The target is an HTH tetR-type domain-containing protein from Pseudovibrio.

Target sequence: MTEMPFKRARSPQAKARRADDLLKAAATILDQQGVEEVTLTRIAARAGVVKSNVYRYFESREEILLRVLLSDLALMLDALEQTVQAPISPRRTAELLADGFASKPRVCLLLTDLAPTLERNIGSEKLRELKRMFLQALDRATAVLHCAQPEIKLPGCERIVMAINALVAGLWPMTHPGPVLERVQSEAEFARLRSDFQEALTQNIHALLLGAEAYRS

Starting design: DEKEKLIIEAFRIFSRYRERFRKLAKEYLEKGGDERVVLYLLAMQQVLEFAFFNIASKPNATPEDLKRYLRIFKILMESYFKQLEEEIR

Predicted starting complex, target first:
């Protein structure tokens, strides 16, 4: 019989599994209820632990959400690296990237909501660790883009990857509006400003790819 | 309500800048300019517009935050226009 009272993780593997369970709980709350409903209290309740136990693994809800984002980005990059192994057209590259984001609404939501809070609510040591993980993701994305588009030099690829993050963060709220923006967009004067997220993202990425080397030259 | 008025004003500002860019881009291309530069700057204009709506979507963004961003947007767009105008010469 291995029924144990809820207790602390003792091995590095058991601690890692417990941390992963908490991240899965957060992701589930996010998917079902939205980012504002992700609280340490609700994460603890869903995982069947007390709130103080969550703090043994993570400093804040912001850290948990950033780690969910980083995990999702890593999976997206794994898939992109498997798919992109030789040059493809700029149009196909734009479609592939836009399809990747469109299939991952959680990533889009987190990119929208977390960018302003990354530096404000996380201690400096933990923020340094998370920033290193984001830099690794940026380097991987830059390399995949360069593989798809070898005519674009690596600095240009990096600028485009950074621009794509801004496009997603801006476009997602535009195409998934809150009450104020929805009221404005419902007016006939502004109706043509409504757009499909995937289509708009594809068009913008494609334009960036076509012009990347010409603008600064 | 004040935020709503600013969002409406932003849509109108963005529409005016799109039309100005369209006219300038047409002249630039007619003078032998590189179409890829036009495409790149169109995409950058959309990045700036979407960044505004990201800010506007935040519950804690104030009307002053939105006004400040619209000023920055105008400054950046005027810089892009100036660069294209210089290349037309």
């Amino acid at each position: 019989m291995t029924e144990m009272p809820f207790k602390r993780a003792r091995s590095p593997q058991a601690k890692a599994r417990r941390a992963d369970d908490l991240l899965k709980a957060a992701a589930t709350i996010l998917d079902q209820q939205g980012v504002e409903e992700v609280t340490l209290t609700r994460i603890a309740a869903r995982a069947g632990v007390v709130k103080s136990n969550v703090y043994r693994y993570f400093e804040s809800r912001e850290e948990i959400l950033l780690r969910v984002l980083l995990s999702d980005l890593a999976l997206m990059l794994d898939a992109l690296e498997q798919t992109v192994q030789a040059p493809i057209s700029p149009r196909r590259t734009a479609e592939l990237l836009a399809d990747g984001f469109a299939s991952k609404p959680r990533v889009c939501l987190l990119l929208t909501d977390l960018a302003p809070t990354l530096e404000r609510n996380i201690g400096s040591e933990k923020l340094r660790e998370l920033k290193r993980m984001f830099l690794q993701a940026l380097d991987r994305a830059t390399a995949v883009l360069h593989c798809a588009q070898p005519e674009i030099k690596l600095p240009g690829c990096e600028r485009i990857v950074m621009a794509i993050n801004a496009l997603v963060a801006g476009l997602w709220p535009m195409t998934h509006p809150g009450p104020v923006l929805e009221r404005v967009q419902s007016e006939a004067e502004f109706a043509r400003l409504r757009s499909d997220f995937q289509e708009a993202l594809t068009q913008n990425i494609h334009a960036l790819l076509l012009g990347a080397e010409a603008y600064r030259s | 309500d004040e935020k709503e008025k600013l969002i409406i004003e932003a849509f109108r500002i963005f529409s005016r800048y799109r039309e100005r860019f369209r006219k300038l881009a047409k002249e630039y291309l007619e003078k032998g300019g590189d179409e890829r530069v036009v495409l790149y700057l169109l995409a950058m204009q959309q990045v700036l517009e979407f960044a505004f709506f990201n800010i506007a979507s935040k519950p804690n963004a104030t009307p002053e935050d939105l006004k400040r961003y619209l000023r920055i947007f105008k400054i950046l767009m005027e810089s892009y226009f100036k660069q294209l105008e210089e290349e037309i010469r």

The design is a helical minibinder of 89 residues, and it finds no convincing placement on the target. Every structure and binding outcome here comes from computation, with nothing measured. Each trial mutates the incumbent, the best design so far, and is compared with it.

## Trial 1: F50S

Given F50S, the binder is predicted to bind the target far better. It now has a defined position, with S50 on its second helix resting against target G170. Glycine lets a neighbouring helix come very close, so the phenyl ring may have obstructed an approach that serine allows. This variant becomes the incumbent.

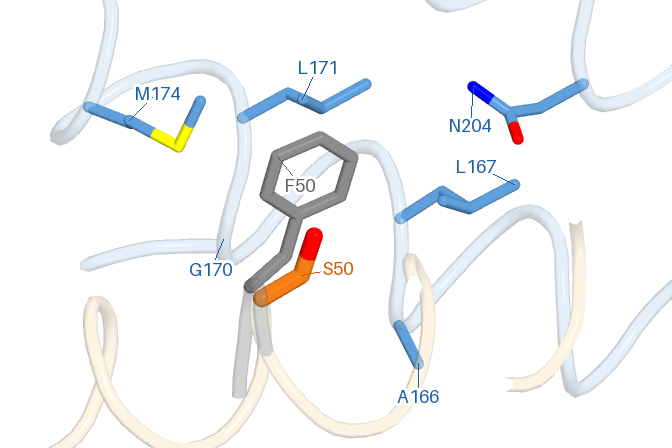
F50S near target L167, G170 and M174, with the old side chain gray, the new one orange and target residues blue. Only one of the repeated predictions is pictured each time, with dashes for its possible hydrogen bonds; the text goes by what most predictions agree on, which may be fewer bonds.

## Trial 2: R18Y and F53V

Computed for R18Y with F53V: much tighter binding. On the binder's first helix, R18 lay against target L193, whereas Y18 meets R192. On the second, F53 reached target M174 and L181, while the shorter V53 sits on G170, P173 and M174.

Elsewhere, binder F11 gains target M174, R12 gains E189, and E49 forms a salt bridge with R192. A smaller residue at 53 may let both helices settle, though the mutations are not tested separately. Both are carried forward.

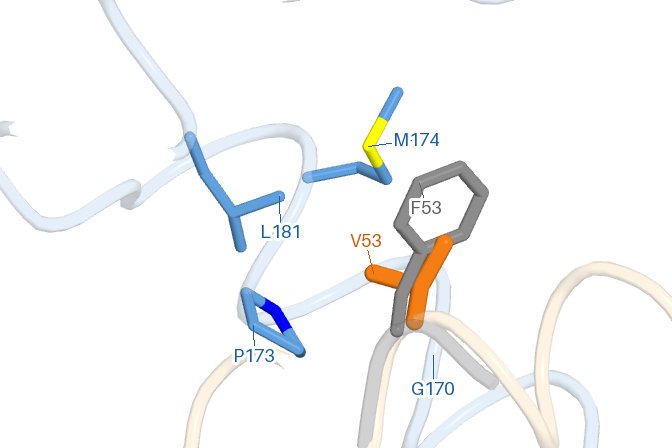
F53V with target G170, P173, M174 and L181.

## Trial 3: A43E and Q83D

Benchmarked against the incumbent, the A43E and Q83D variant ranks far lower for predicted binding. E43, on the second helix, touches target N204 and L208 as alanine did, but brings bulk and charge against a leucine. On the third helix, D83 loses glutamine's hydrogen bond to target Y215 and only grazes the ring.

Binder I8 gains target F190, but F11 loses Q185, Y18 loses R192 and L39 loses A207, suggesting a shift across the interface. Neither mutation is kept.

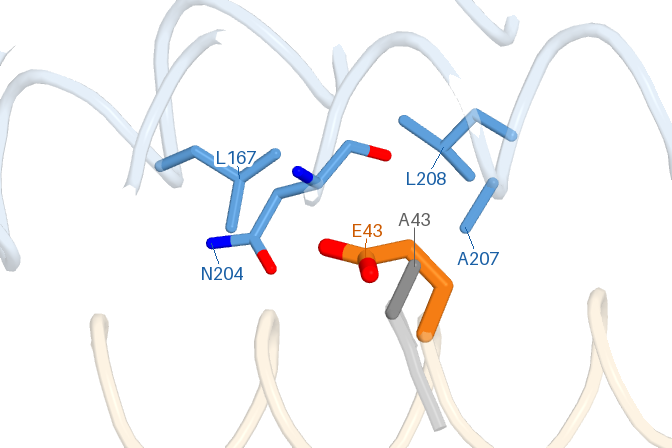
A43E with target L167, N204, A207 and L208.

## Trial 4: N54A and Q83D

What N54A with Q83D does, in the model, is leave binding about as it was. Binder N54, late in the second helix, hydrogen-bonded to the backbone of target T112 and A169; alanine retains only the packing on A169. This time D83 keeps both the hydrogen bond and the packing with Y215. Its tolerance here points to A43E as the likelier cause of the previous drop. The incumbent stays.

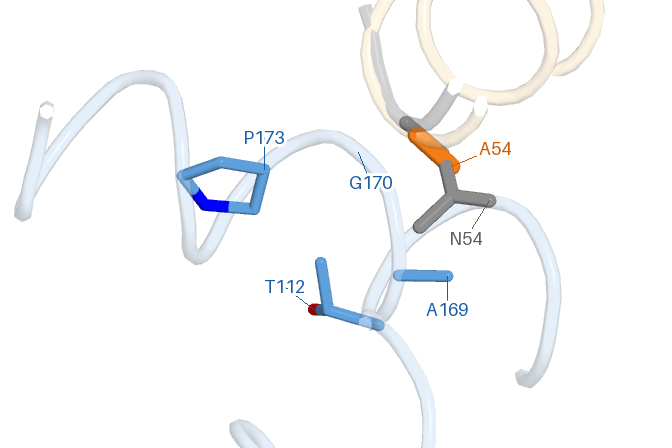
N54A with target T112, A169, G170 and P173.

## Trial 5: N54A

Judged against the incumbent, the predicted hold of N54A alone is neither firmer nor looser. Asparagine's hydrogen bonds disappear again, along with the one from binder K58 to the backbone of target T112. Such bonds may do little more than replace those to water. The mutation is not kept.

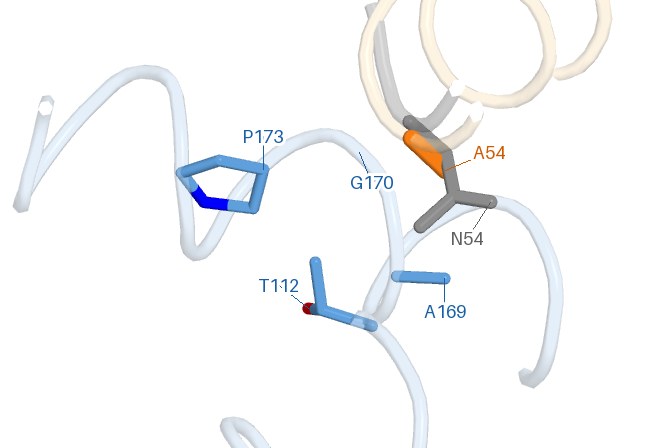
N54A beside target T112, A169, G170 and P173.

## Trial 6: M44L and Q46N

With M44L and Q46N on its second helix, the binder will likely bind no differently. Leucine scarcely reaches target L208, where methionine packed. The shorter N46 gives up target L167 but adds a hydrogen bond to its remaining partner, N204. Binder A43 loses N204 and Y80 loses Y215, without evident cost. The incumbent stands.

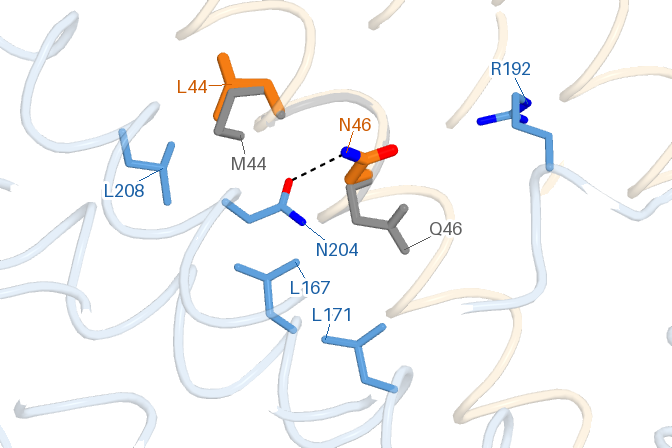
Q46N and M44L with target L167, N204 and L208.

## Trial 7: Q46M and Q83Y

Computed for Q46M with Q83Y: essentially unaltered binding. Methionine covers target L167 and N204 as glutamine did, so an amide seems unnecessary here. Y83 lies against target Y215 without the former hydrogen bond, and binder F11 loses M174. The pair is set aside.

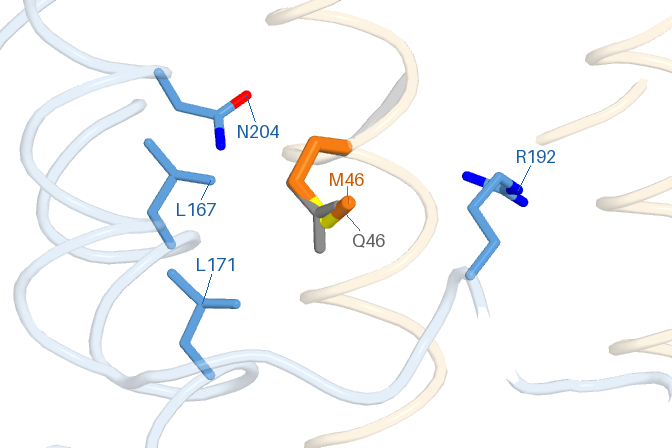
Q46M with target L167, L171, R192 and N204.

## Trial 8: M44L

Benchmarked against the incumbent, M44L alone ranks about equally for predicted binding. The branched side chain again falls short of methionine's contact with target L208, which suggests this contact contributes little. Binder I8 gains target F190, while Y80 loses Y215. M44 stays.

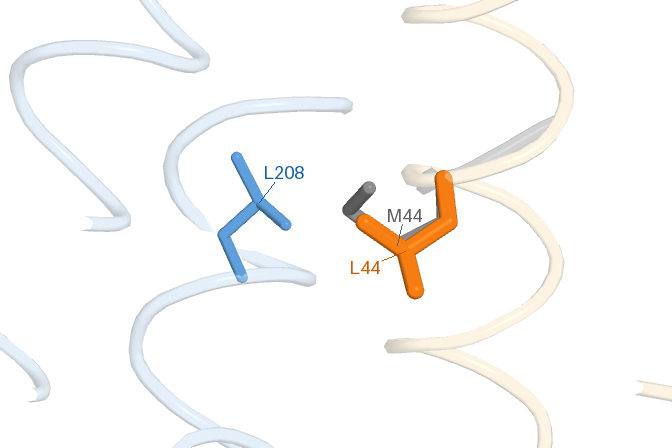
M44L beside target L208.

## Trial 9: Q46N

Q46N by itself leaves predicted binding roughly where it was. Asparagine again trades packing on target L167 for a hydrogen bond to N204, and binder V53 loses P173. Glutamine, asparagine and methionine all appear acceptable at this partly polar spot. Q46 remains.

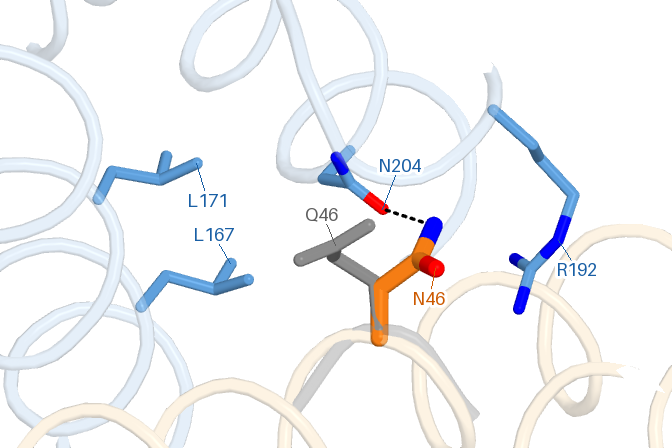
Q46N with target L167, L171, R192 and N204.

## Trial 10: Y40F and L41S

Judged against the incumbent, the modelled hold of the Y40F and L41S variant is far looser. Binder Y40, on the second helix, spanned target L208, G211, A212 and Y215; phenylalanine misses A212. L41 packed on Y215, but serine makes no lasting contact.

Nearby, binder V37 loses target A214, A43 loses N204 and M44 loses L208. This end of the helix seems to lift away, though the blame could lie with the missing hydroxyl, the lost leucine or both. The pair is dropped.

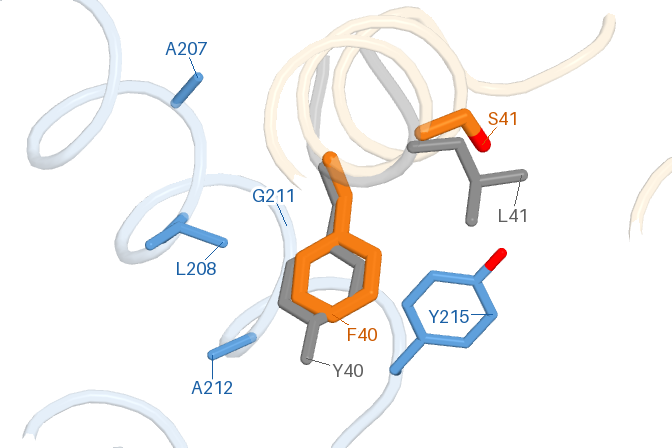
Y40F and L41S with target L208, G211, A212 and Y215.

## Trial 11: Q83Y

If the binder is given Q83Y alone, it will likely bind much as before. Tyrosine forfeits the hydrogen bond to target Y215 but packs on both Y215 and R216. The wider contact brings no apparent benefit, perhaps because it lies at the target's very end. Q83 is retained.

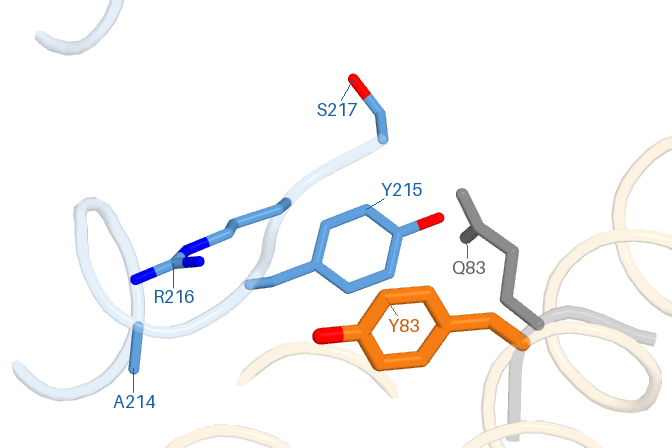
Q83Y with target A214, Y215, R216 and S217.

## Trial 12: Y80F and E87D

Computed for Y80F with E87D, both on the third helix: little change in binding. F80 only brushes target Y215, where tyrosine packed, and neither acid at 87 makes steady contact. This helix looks peripheral, and the incumbent is unchanged.

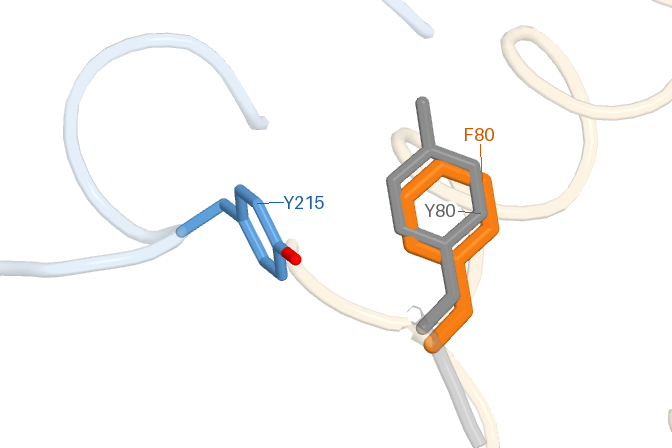
Y80F beside target Y215.

## Trial 13: Y18R and K58N

Benchmarked against the incumbent, Y18R with K58N ranks about level for predicted binding. The restored R18 packs on target L193 and hydrogen-bonds to the R192 backbone, while binder E49 loses its salt bridge to R192. In the loop after the second helix, K58 bonded to the target T112 backbone and packed on A115; N58 just skims T117.

Tolerance of arginine suggests that F53V supplied most of the gain in trial 2, although K58N complicates the comparison. Neither mutation is adopted.

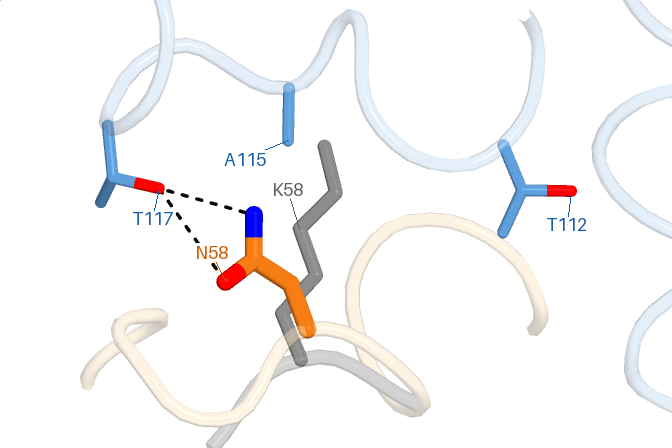
K58N with target T112, A115 and T117.

## Trial 14: V37I

The predicted effect of V37I is to leave binding much as it was. Early in the binder's second helix, isoleucine meets the same target residues as valine, A214 and Y215, so the extra carbon finds no new partner. V37 stays.

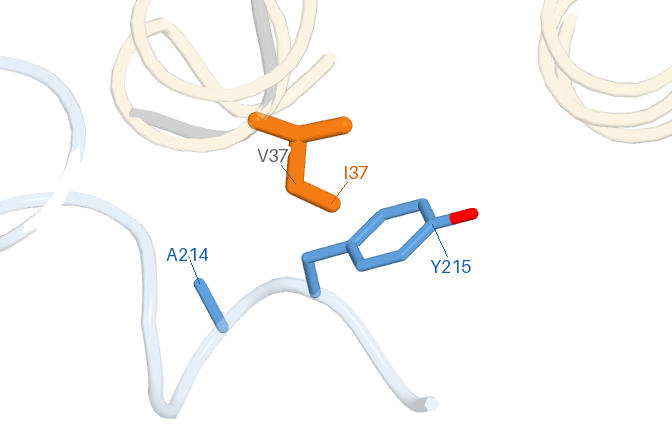
V37I with target A214 and Y215.

## Trial 15: I8K

Judged against the incumbent, the modelled hold of I8K is about as firm. On the first helix, lysine preserves isoleucine's packing on target V184, adds F190 and forms a salt bridge with E187. Binder V53 loses P173. Water may screen the new charge pair enough to limit its value. I8K is not kept.

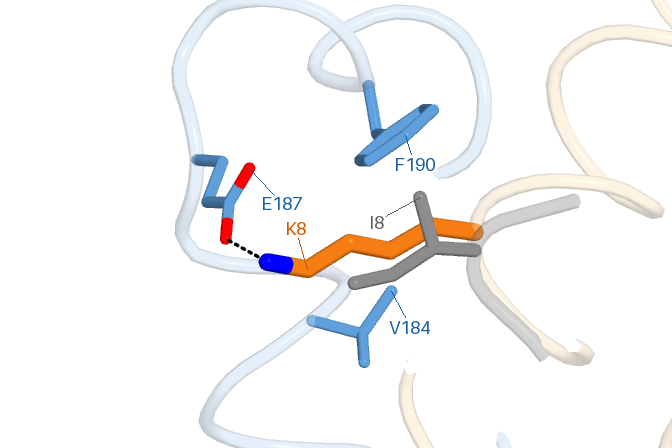
I8K with target V184, E187 and F190.

## Trial 16: Y18D and Q83Y

Given Y18D and Q83Y, the binder is expected to bind about equally well. D18 stays against target R192 and adds a salt bridge to it. Y83 again packs on Y215 without a hydrogen bond, and binder S50 loses L167. Position 18 thus appears to accept aromatic, positive and negative side chains. The incumbent stays.

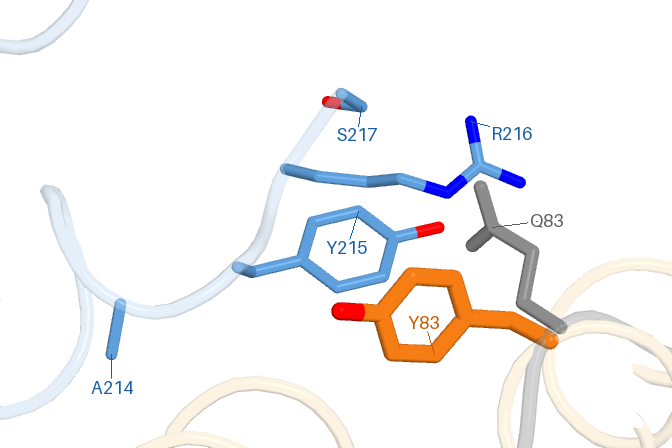
Q83Y beside target A214, Y215, R216 and S217.

## The final design

The best design comes from trial 2 and carries R18Y, F50S and F53V. It is predicted to bind far better than the start, with a confidently modelled interface.

Final sequence: DEKEKLIIEAFRIFSRYYERFRKLAKEYLEKGGDERVVLYLLAMQQVLESAFVNIASKPNATPEDLKRYLRIFKILMESYFKQLEEEIR

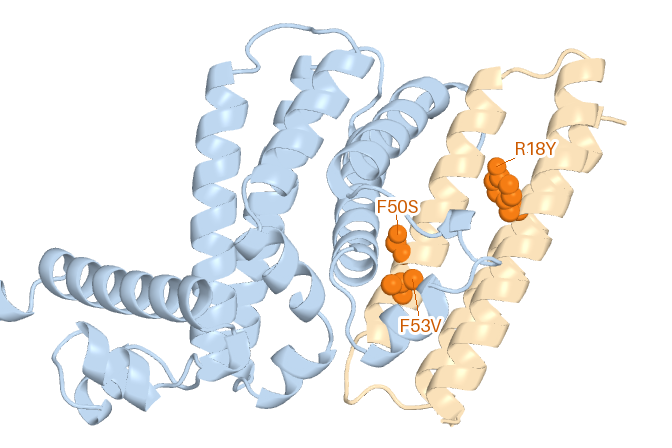
The final complex, with the target pale blue, the binder pale orange and side chains that differ from the start as orange spheres.

## What the target wants

The predictions favor a binder helix lying close along the target, with compact side chains facing G170: serine at binder position 50 and, less certainly, valine at 53. Alanine suits 43, against target N204 and L208. Binder Y40 and L41 are best preserved together, covering the target's surface from L208 to Y215.

The first helix adds nonpolar packing from binder I7 and F11 around target M174, L181, V184 and F190, flanked by salt bridges from binder E4 to R183 and R12 to E189. These residues are never mutated, so their importance is inferred from structure alone.

Binder positions 8, 18, 37, 44, 46, 54, 58, 80, 83 and 87 tolerate the substitutions tried, and new salt bridges or hydrogen bonds there bring no clear predicted gain. The predictions argue against phenylalanine at 50, probably against a large ring at 53 or glutamate at 43, and against trimming Y40 and L41 together.